Mutating a minibinder against a PilZ domain-containing protein

The target, a bacterial PilZ domain-containing protein: MNLFSRERRRKERRQRMATVVFTVQSGRDPSRVSSPVTGVVRDLSTLGMSVITPKIAPDGIHVMYDTLMTTRNRVDATVFVEGDPPVHVTGRVVWFRGAEEPKGSYVFGMQFDQPTAEFEEGLNLK

The starting binder: NEEAIARVIEMMIQETESFLRHMRFYRDRARSGNWTDDDRQAVKSALSDYREDMDILIAALRRLLQ

Folding the sequences together gives this model.
Amino acid sequence: MNLFSRERRRKERRQRMATVVFTVQSGRDPSRVSSPVTGVVRDLSTLGMSVITPKIAPDGIHVMYDTLMTTRNRVDATVFVEGDPPVHVTGRVVWFRGAEEPKGSYVFGMQFDQPTAEFEEGLNLK
Amino acid sequence: NEEAIARVIEMMIQETESFLRHMRFYRDRARSGNWTDDDRQAVKSALSDYREDMDILIAALRRLLQ
Repeated sequence: MNLFSRERRRKERRQRMATVVFTVQSGRDPSRVSSPVTGVVRDLSTLGMSVITPKIAPDGIHVMYDTLMTTRNRVDATVFVEGDPPVHVTGRVVWFRGAEEPKGSYVFGMQFDQPTAEFEEGLNLK
Repeated sequence: NEEAIARVIEMMIQETESFLRHMRFYRDRARSGNWTDDDRQAVKSALSDYREDMDILIAALRRLLQ
């Protein structure tokens, strides 16, 4: 198996249709939890995911807050992979940027607090 | 108590770097025509967080400097 074949298989597995519903909890004030936001999962692995979202700061709680003064904001998410049961994950956002499509949207990457085995083995485990 | 002073300054540096990263992002969104109401809310939140954190750090540093 050559490098391009291996890379293509990994991208195809990550490109399965998946959506996510997430909330953001403030690290500064854990009683503040955002309304849920629906996004599209762009990349997914056992260690994390990237999400295209219409909002980067739902209810004024930014998905990423990375200073030493406060605990980072926490993302609680339910991931819906087509054909699989929903999977709940938690984690921290480690990067964000503007998304090209849809216009005005964002993309962020998050690390899961714990490895999520459900995402490594695919459809046969769900 | 130079170690304590250095720690507070490092925290101030991290706060400023985080704020700068966010402001650069929103500056670029405003220039590109991608500005949304979510961007506006995010900037307001970042301003509030930065001011609150820096007020705490400034007070702490002033006490250490006497």

All structures and binding effects described here are computed predictions, not measurements.

If the binder carried A to L at position 42, would it bind more strongly? No, predicted binding weakens. A42, in helix 2, just grazes the target's I56, A57 and H62. The mutant has no reliable modelled pose, but leucine may be too large here.

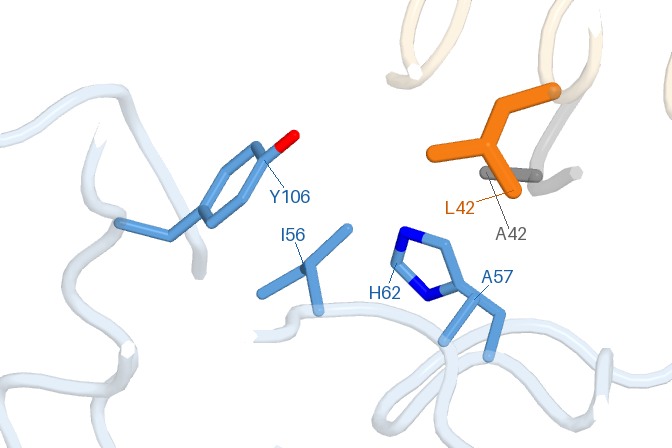
A to L at binder position 42 near target I56, A57 and H62, with the old side chain gray, the new one orange and target residues blue. Here and below, any dashes link polar atoms that lie close in one sampled model; a bond that most other predictions lack is treated as absent in the text.

How would you rate Q to H at position 14, H to G at 22 and D to F at 49 together? Very harmful, the prediction says. Q14 rests against target L68, H22 against target H62 and F96, and D49 forms a salt bridge with target R28. Glycine removes a side chain and phenylalanine a charge, but with the pose uncertain, neither can be singled out.

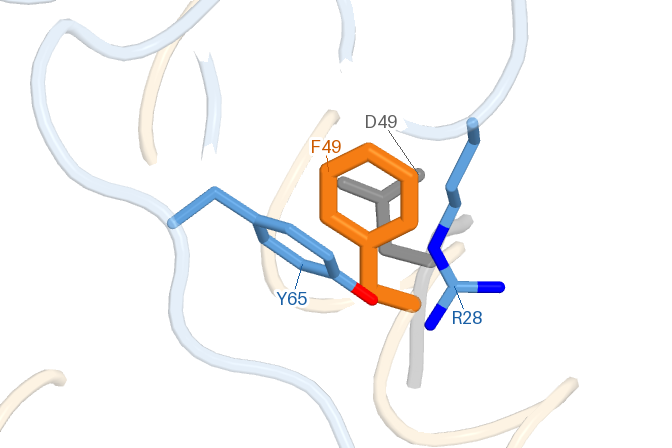
D to F at binder position 49, with target R28 and Y65.

Do S to L at position 18, H to F at 22 and D to E at 38 give the target a stronger partner? No, a weaker one is predicted, with no dependable pose. S18 hydrogen-bonds to target D66, which leucine's side chain cannot do. D38 bonds to the target backbone at I56 and A57, where longer glutamate may fit poorly. The change at 22 could also contribute.

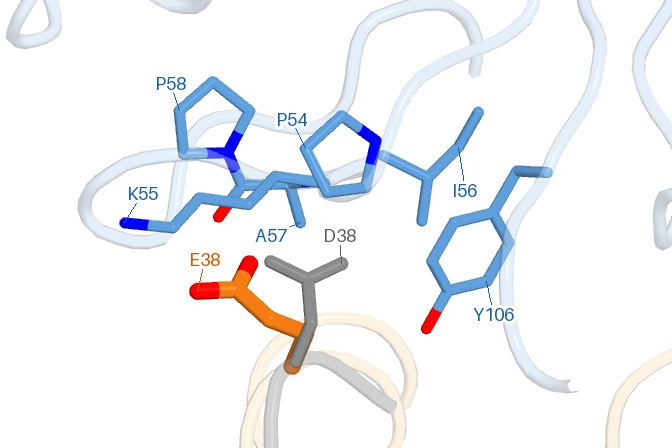
D to E at binder position 38, with target K55, I56, A57 and Y106.

Does binding rise after E to Q at position 15, D to P at 39 and D to P at 49? No, it is predicted to fall sharply. E15 hydrogen-bonds to target T67, D39 to target Y106, and D49 pairs with target R28. No convincing pose emerges, plausibly because the prolines disrupt helix 2.

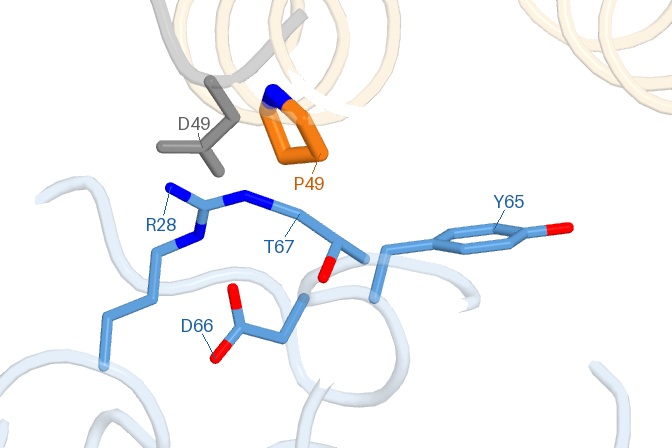
D to P at binder position 49, with target R28 and Y65.

Would R to F at position 29 with D to N at 53 strengthen binding? No, predicted binding becomes much weaker and the pose is unresolved. R29 hydrogen-bonds to target Y106 and the backbone of G104 and S105, while D53 forms a salt bridge with target R28. Phenylalanine cannot supply those bonds and asparagine lacks the charge, so either could be costly.

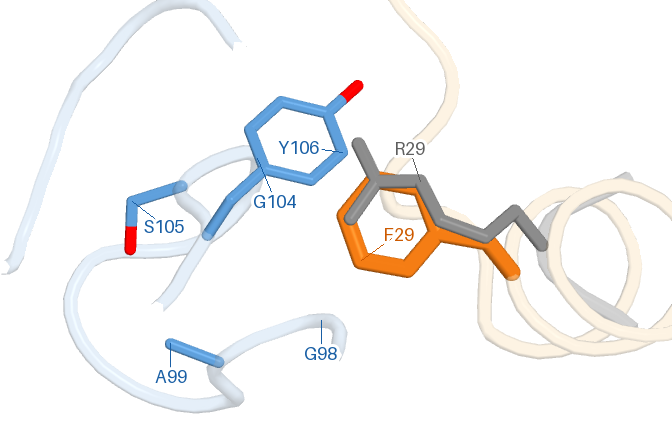
R to F at binder position 29, with target G104, S105 and Y106.

How does A to Y at position 42 rate? Harmful, according to the prediction. As with leucine, no trustworthy pose is found, again suggesting little room beside target I56, A57 and H62.

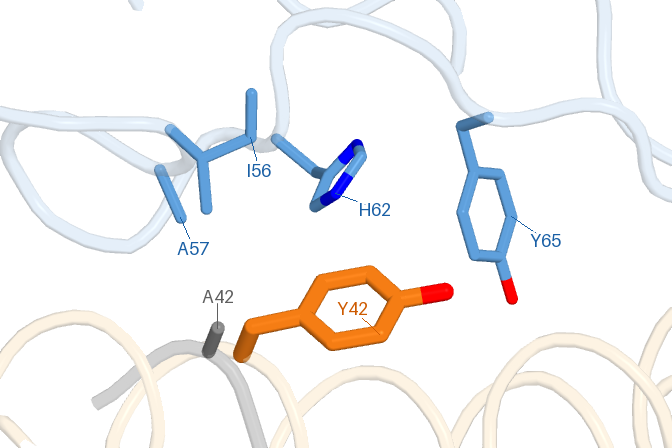
A to Y at binder position 42, with target I56, A57 and H62.

Do M to V at position 11 and Q to H at 14 make a stronger partner? Yes, a stronger one is predicted, and this mutant becomes the current lead. In helix 1, V11 keeps methionine's contact with target L68 but gives up M69, while H14 lies against target T67 as well as L68. Binder E15 gains a hydrogen bond to the target's L68 backbone. The pair may fit this loop more closely, though their separate contributions are unknown.

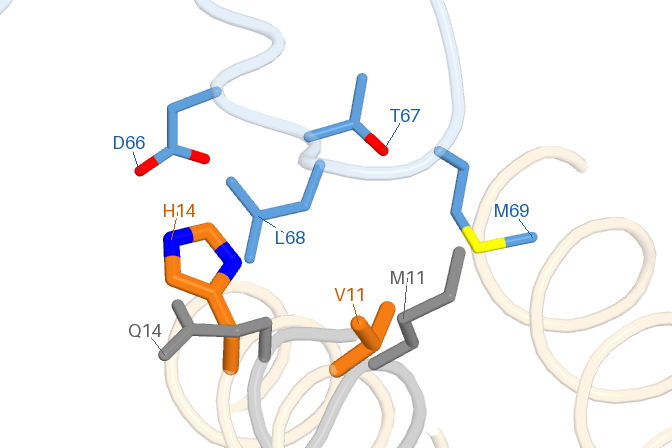
M to V at binder position 11 and Q to H at 14, with target T67, L68 and M69.

Does binding rise after D to Y at position 49? No, predicted binding stays about level, so the current lead is kept. Y49 gives up the salt bridge to target R28 and instead lies against R28 and Y65. Aromatic packing may roughly offset the lost charge pair.

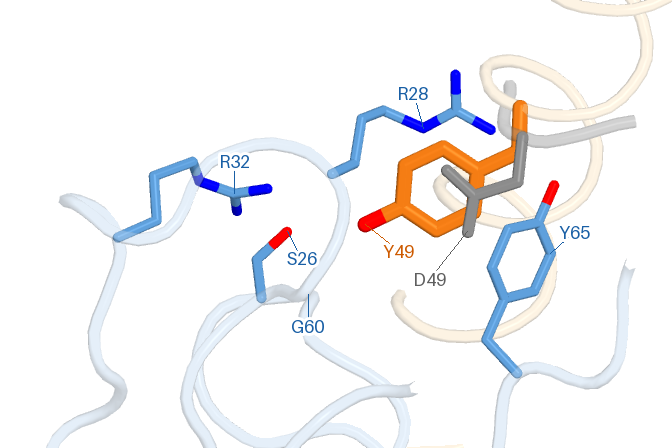
D to Y at binder position 49, with target R28 and Y65.

With R to Y at position 29, would the binder hold more tightly? No, its predicted hold loosens. Tyrosine keeps hydrogen bonds to target G104 and Y106, but loses the one to the S105 backbone and the packing against G104. Binder F25 also shifts away from target R97 and G98. Arginine's long, flexible side chain seems better suited to this loop.

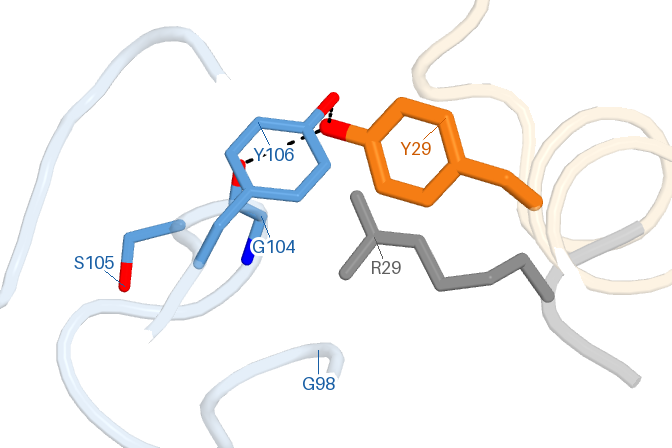
R to Y at binder position 29, with target G104, S105 and Y106.

What rating does E to I at position 15 earn? Harmful, as modelled. Isoleucine still touches target T67, but loses glutamate's hydrogen bonds to T67 and the L68 backbone, along with its M69 contact. Binder R21's salt bridge to target D66 also disappears. This spot appears to need a polar group.

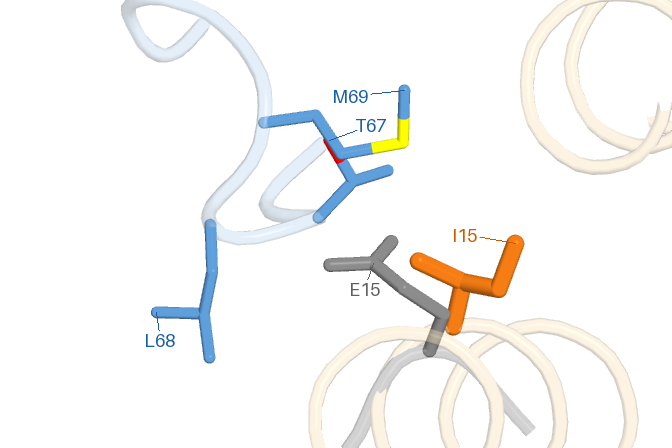
E to I at binder position 15, with target T67, L68 and M69.

Does the target gain a stronger partner from V to A at position 11 and L to F at 57? No, a weaker one is expected. A11 touches target M69 instead of L68, while F57 leaves M69 and only brushes L68. The bridge from binder R21 to target D66 is lost too. Together the mutations probably spoil the hydrophobic fit.

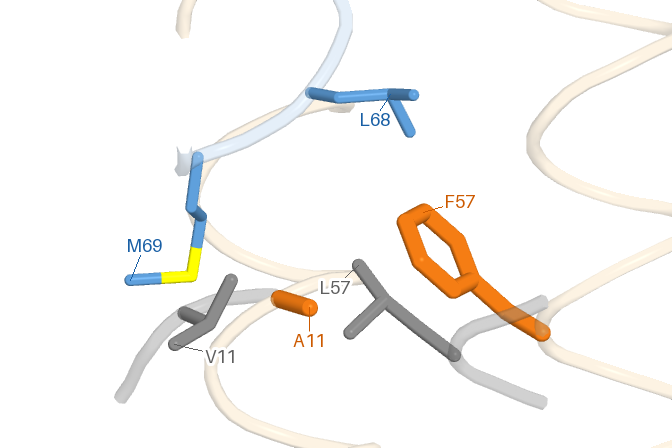
V to A at binder position 11 and L to F at 57, with target L68 and M69.

Does binding go up after A to H at position 42? No, it drops steeply in the prediction, leaving no credible pose. Histidine is more polar than leucine, yet also bigger than alanine, so crowding near target I56, A57 and H62 remains the likeliest explanation.

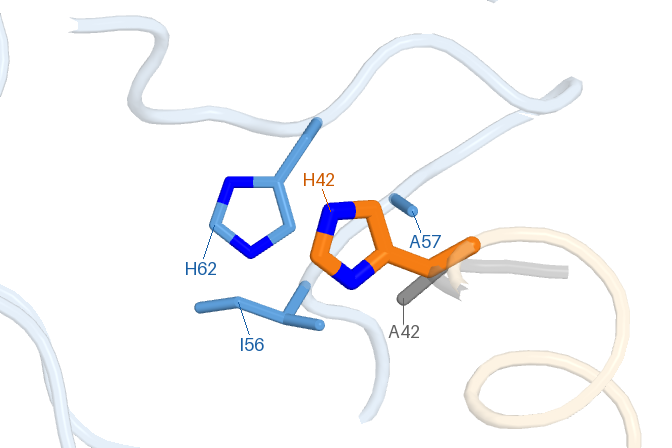
A to H at binder position 42, with target I56, A57 and H62.

If the binder carried H to L at position 22, would binding strengthen? Yes, predicted binding becomes much stronger, making this the current lead. In helix 1, histidine sits against target H62 and F96, whereas leucine sits against Y65 and F96. A nonpolar side chain probably suits these aromatic rings better, enough to outweigh lost hydrogen bonds such as that from binder D53 to target Y65.

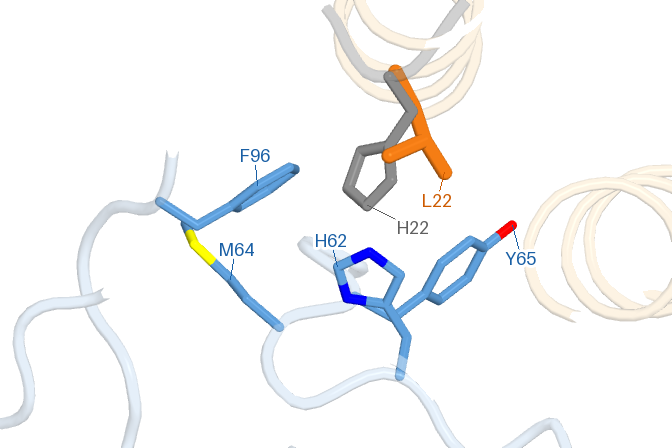
H to L at binder position 22, with target H62, Y65 and F96.

How do L to I at position 22, Y to Q at 50 and D to P at 53 rate together? Very harmful by prediction, with no settled pose. Isoleucine reshapes the contact with target Y65 and F96, while binder Y50 only skims Y65 to begin with. Proline removes D53's bridge to target R28 and may bend helix 2, making it a suspect, though an unproven one.

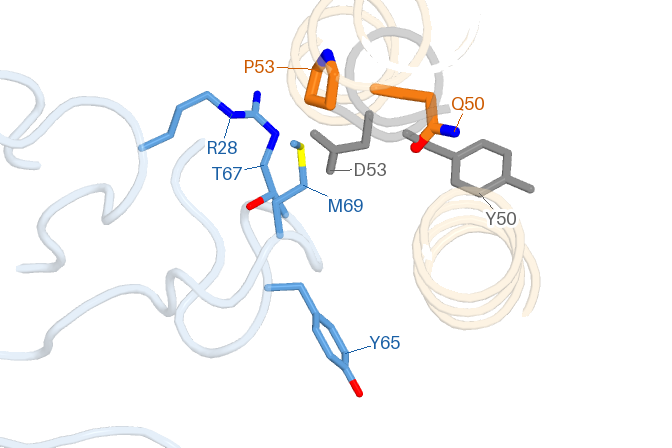
Y to Q at binder position 50 and D to P at 53, with target R28, Y65 and M69.

Do R to Y at position 29, A to V at 42 and S to H at 45 yield a stronger partner? No, a far weaker one is predicted, and its pose is unclear. Tyrosine at 29 already fares poorly alone, valine enlarges position 42, and histidine replaces a small serine bonded to the target's G60 backbone. Any of these might contribute.

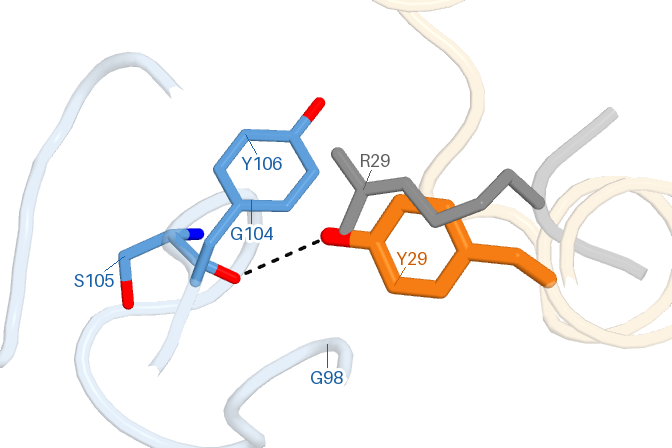
R to Y at binder position 29, with target G104, S105 and Y106.

Does binding rise after D to E at position 28, L to V at 47 and D to Y at 49? Yes, predicted binding rises, and the mutant becomes the current lead. Binder positions 28 and 47 have no lasting target contact before or after. Y49 loses the salt bridge but packs against target R28 and Y65 and hydrogen-bonds to R32. That bond may help, but the same mutation is neutral alone on an earlier lead, so the gain cannot be assigned to it.

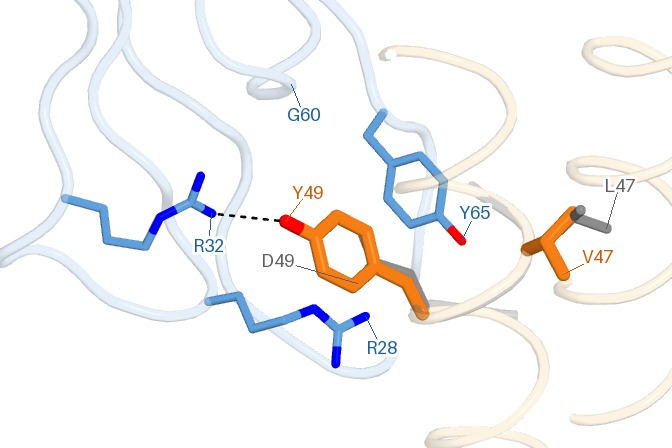
L to V at binder position 47 and D to Y at 49, with target R28, R32 and Y65.

The best design overall carries V11, H14, L22, E28, V47 and Y49, and is predicted to bind far better than the start: NEEAIARVIEVMIHETESFLRLMRFYRERARSGNWTDDDRQAVKSAVSYYREDMDILIAALRRLLQ

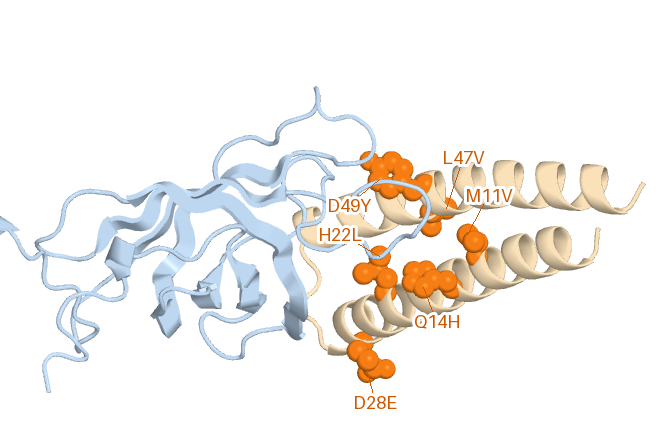
The final complex, with the target pale blue, the binder pale orange and side chains that differ from the start as orange spheres.

The predictions favor nonpolar packing along helix 1: leucine at 22 against target Y65 and F96, beside binder F25 on target F96 and Y106. They favor V11 and H14 together against the target loop around L68, while binder I56 and L57 cover target M69.

Around this packing, the modelled interface uses polar side chains: E15 for target T67 and L68, S18 and R21 for target D66, R29 for target G104 and Y106, D38 and S45 for the target backbone, and D39 for target Y106. Acidic E52 and D53 pair with target R28, and position 49 accepts aspartate or tyrosine. The predictions argue against enlarging A42, making position 15 nonpolar, putting an aromatic ring at 29 and, less directly, placing proline in helix 2.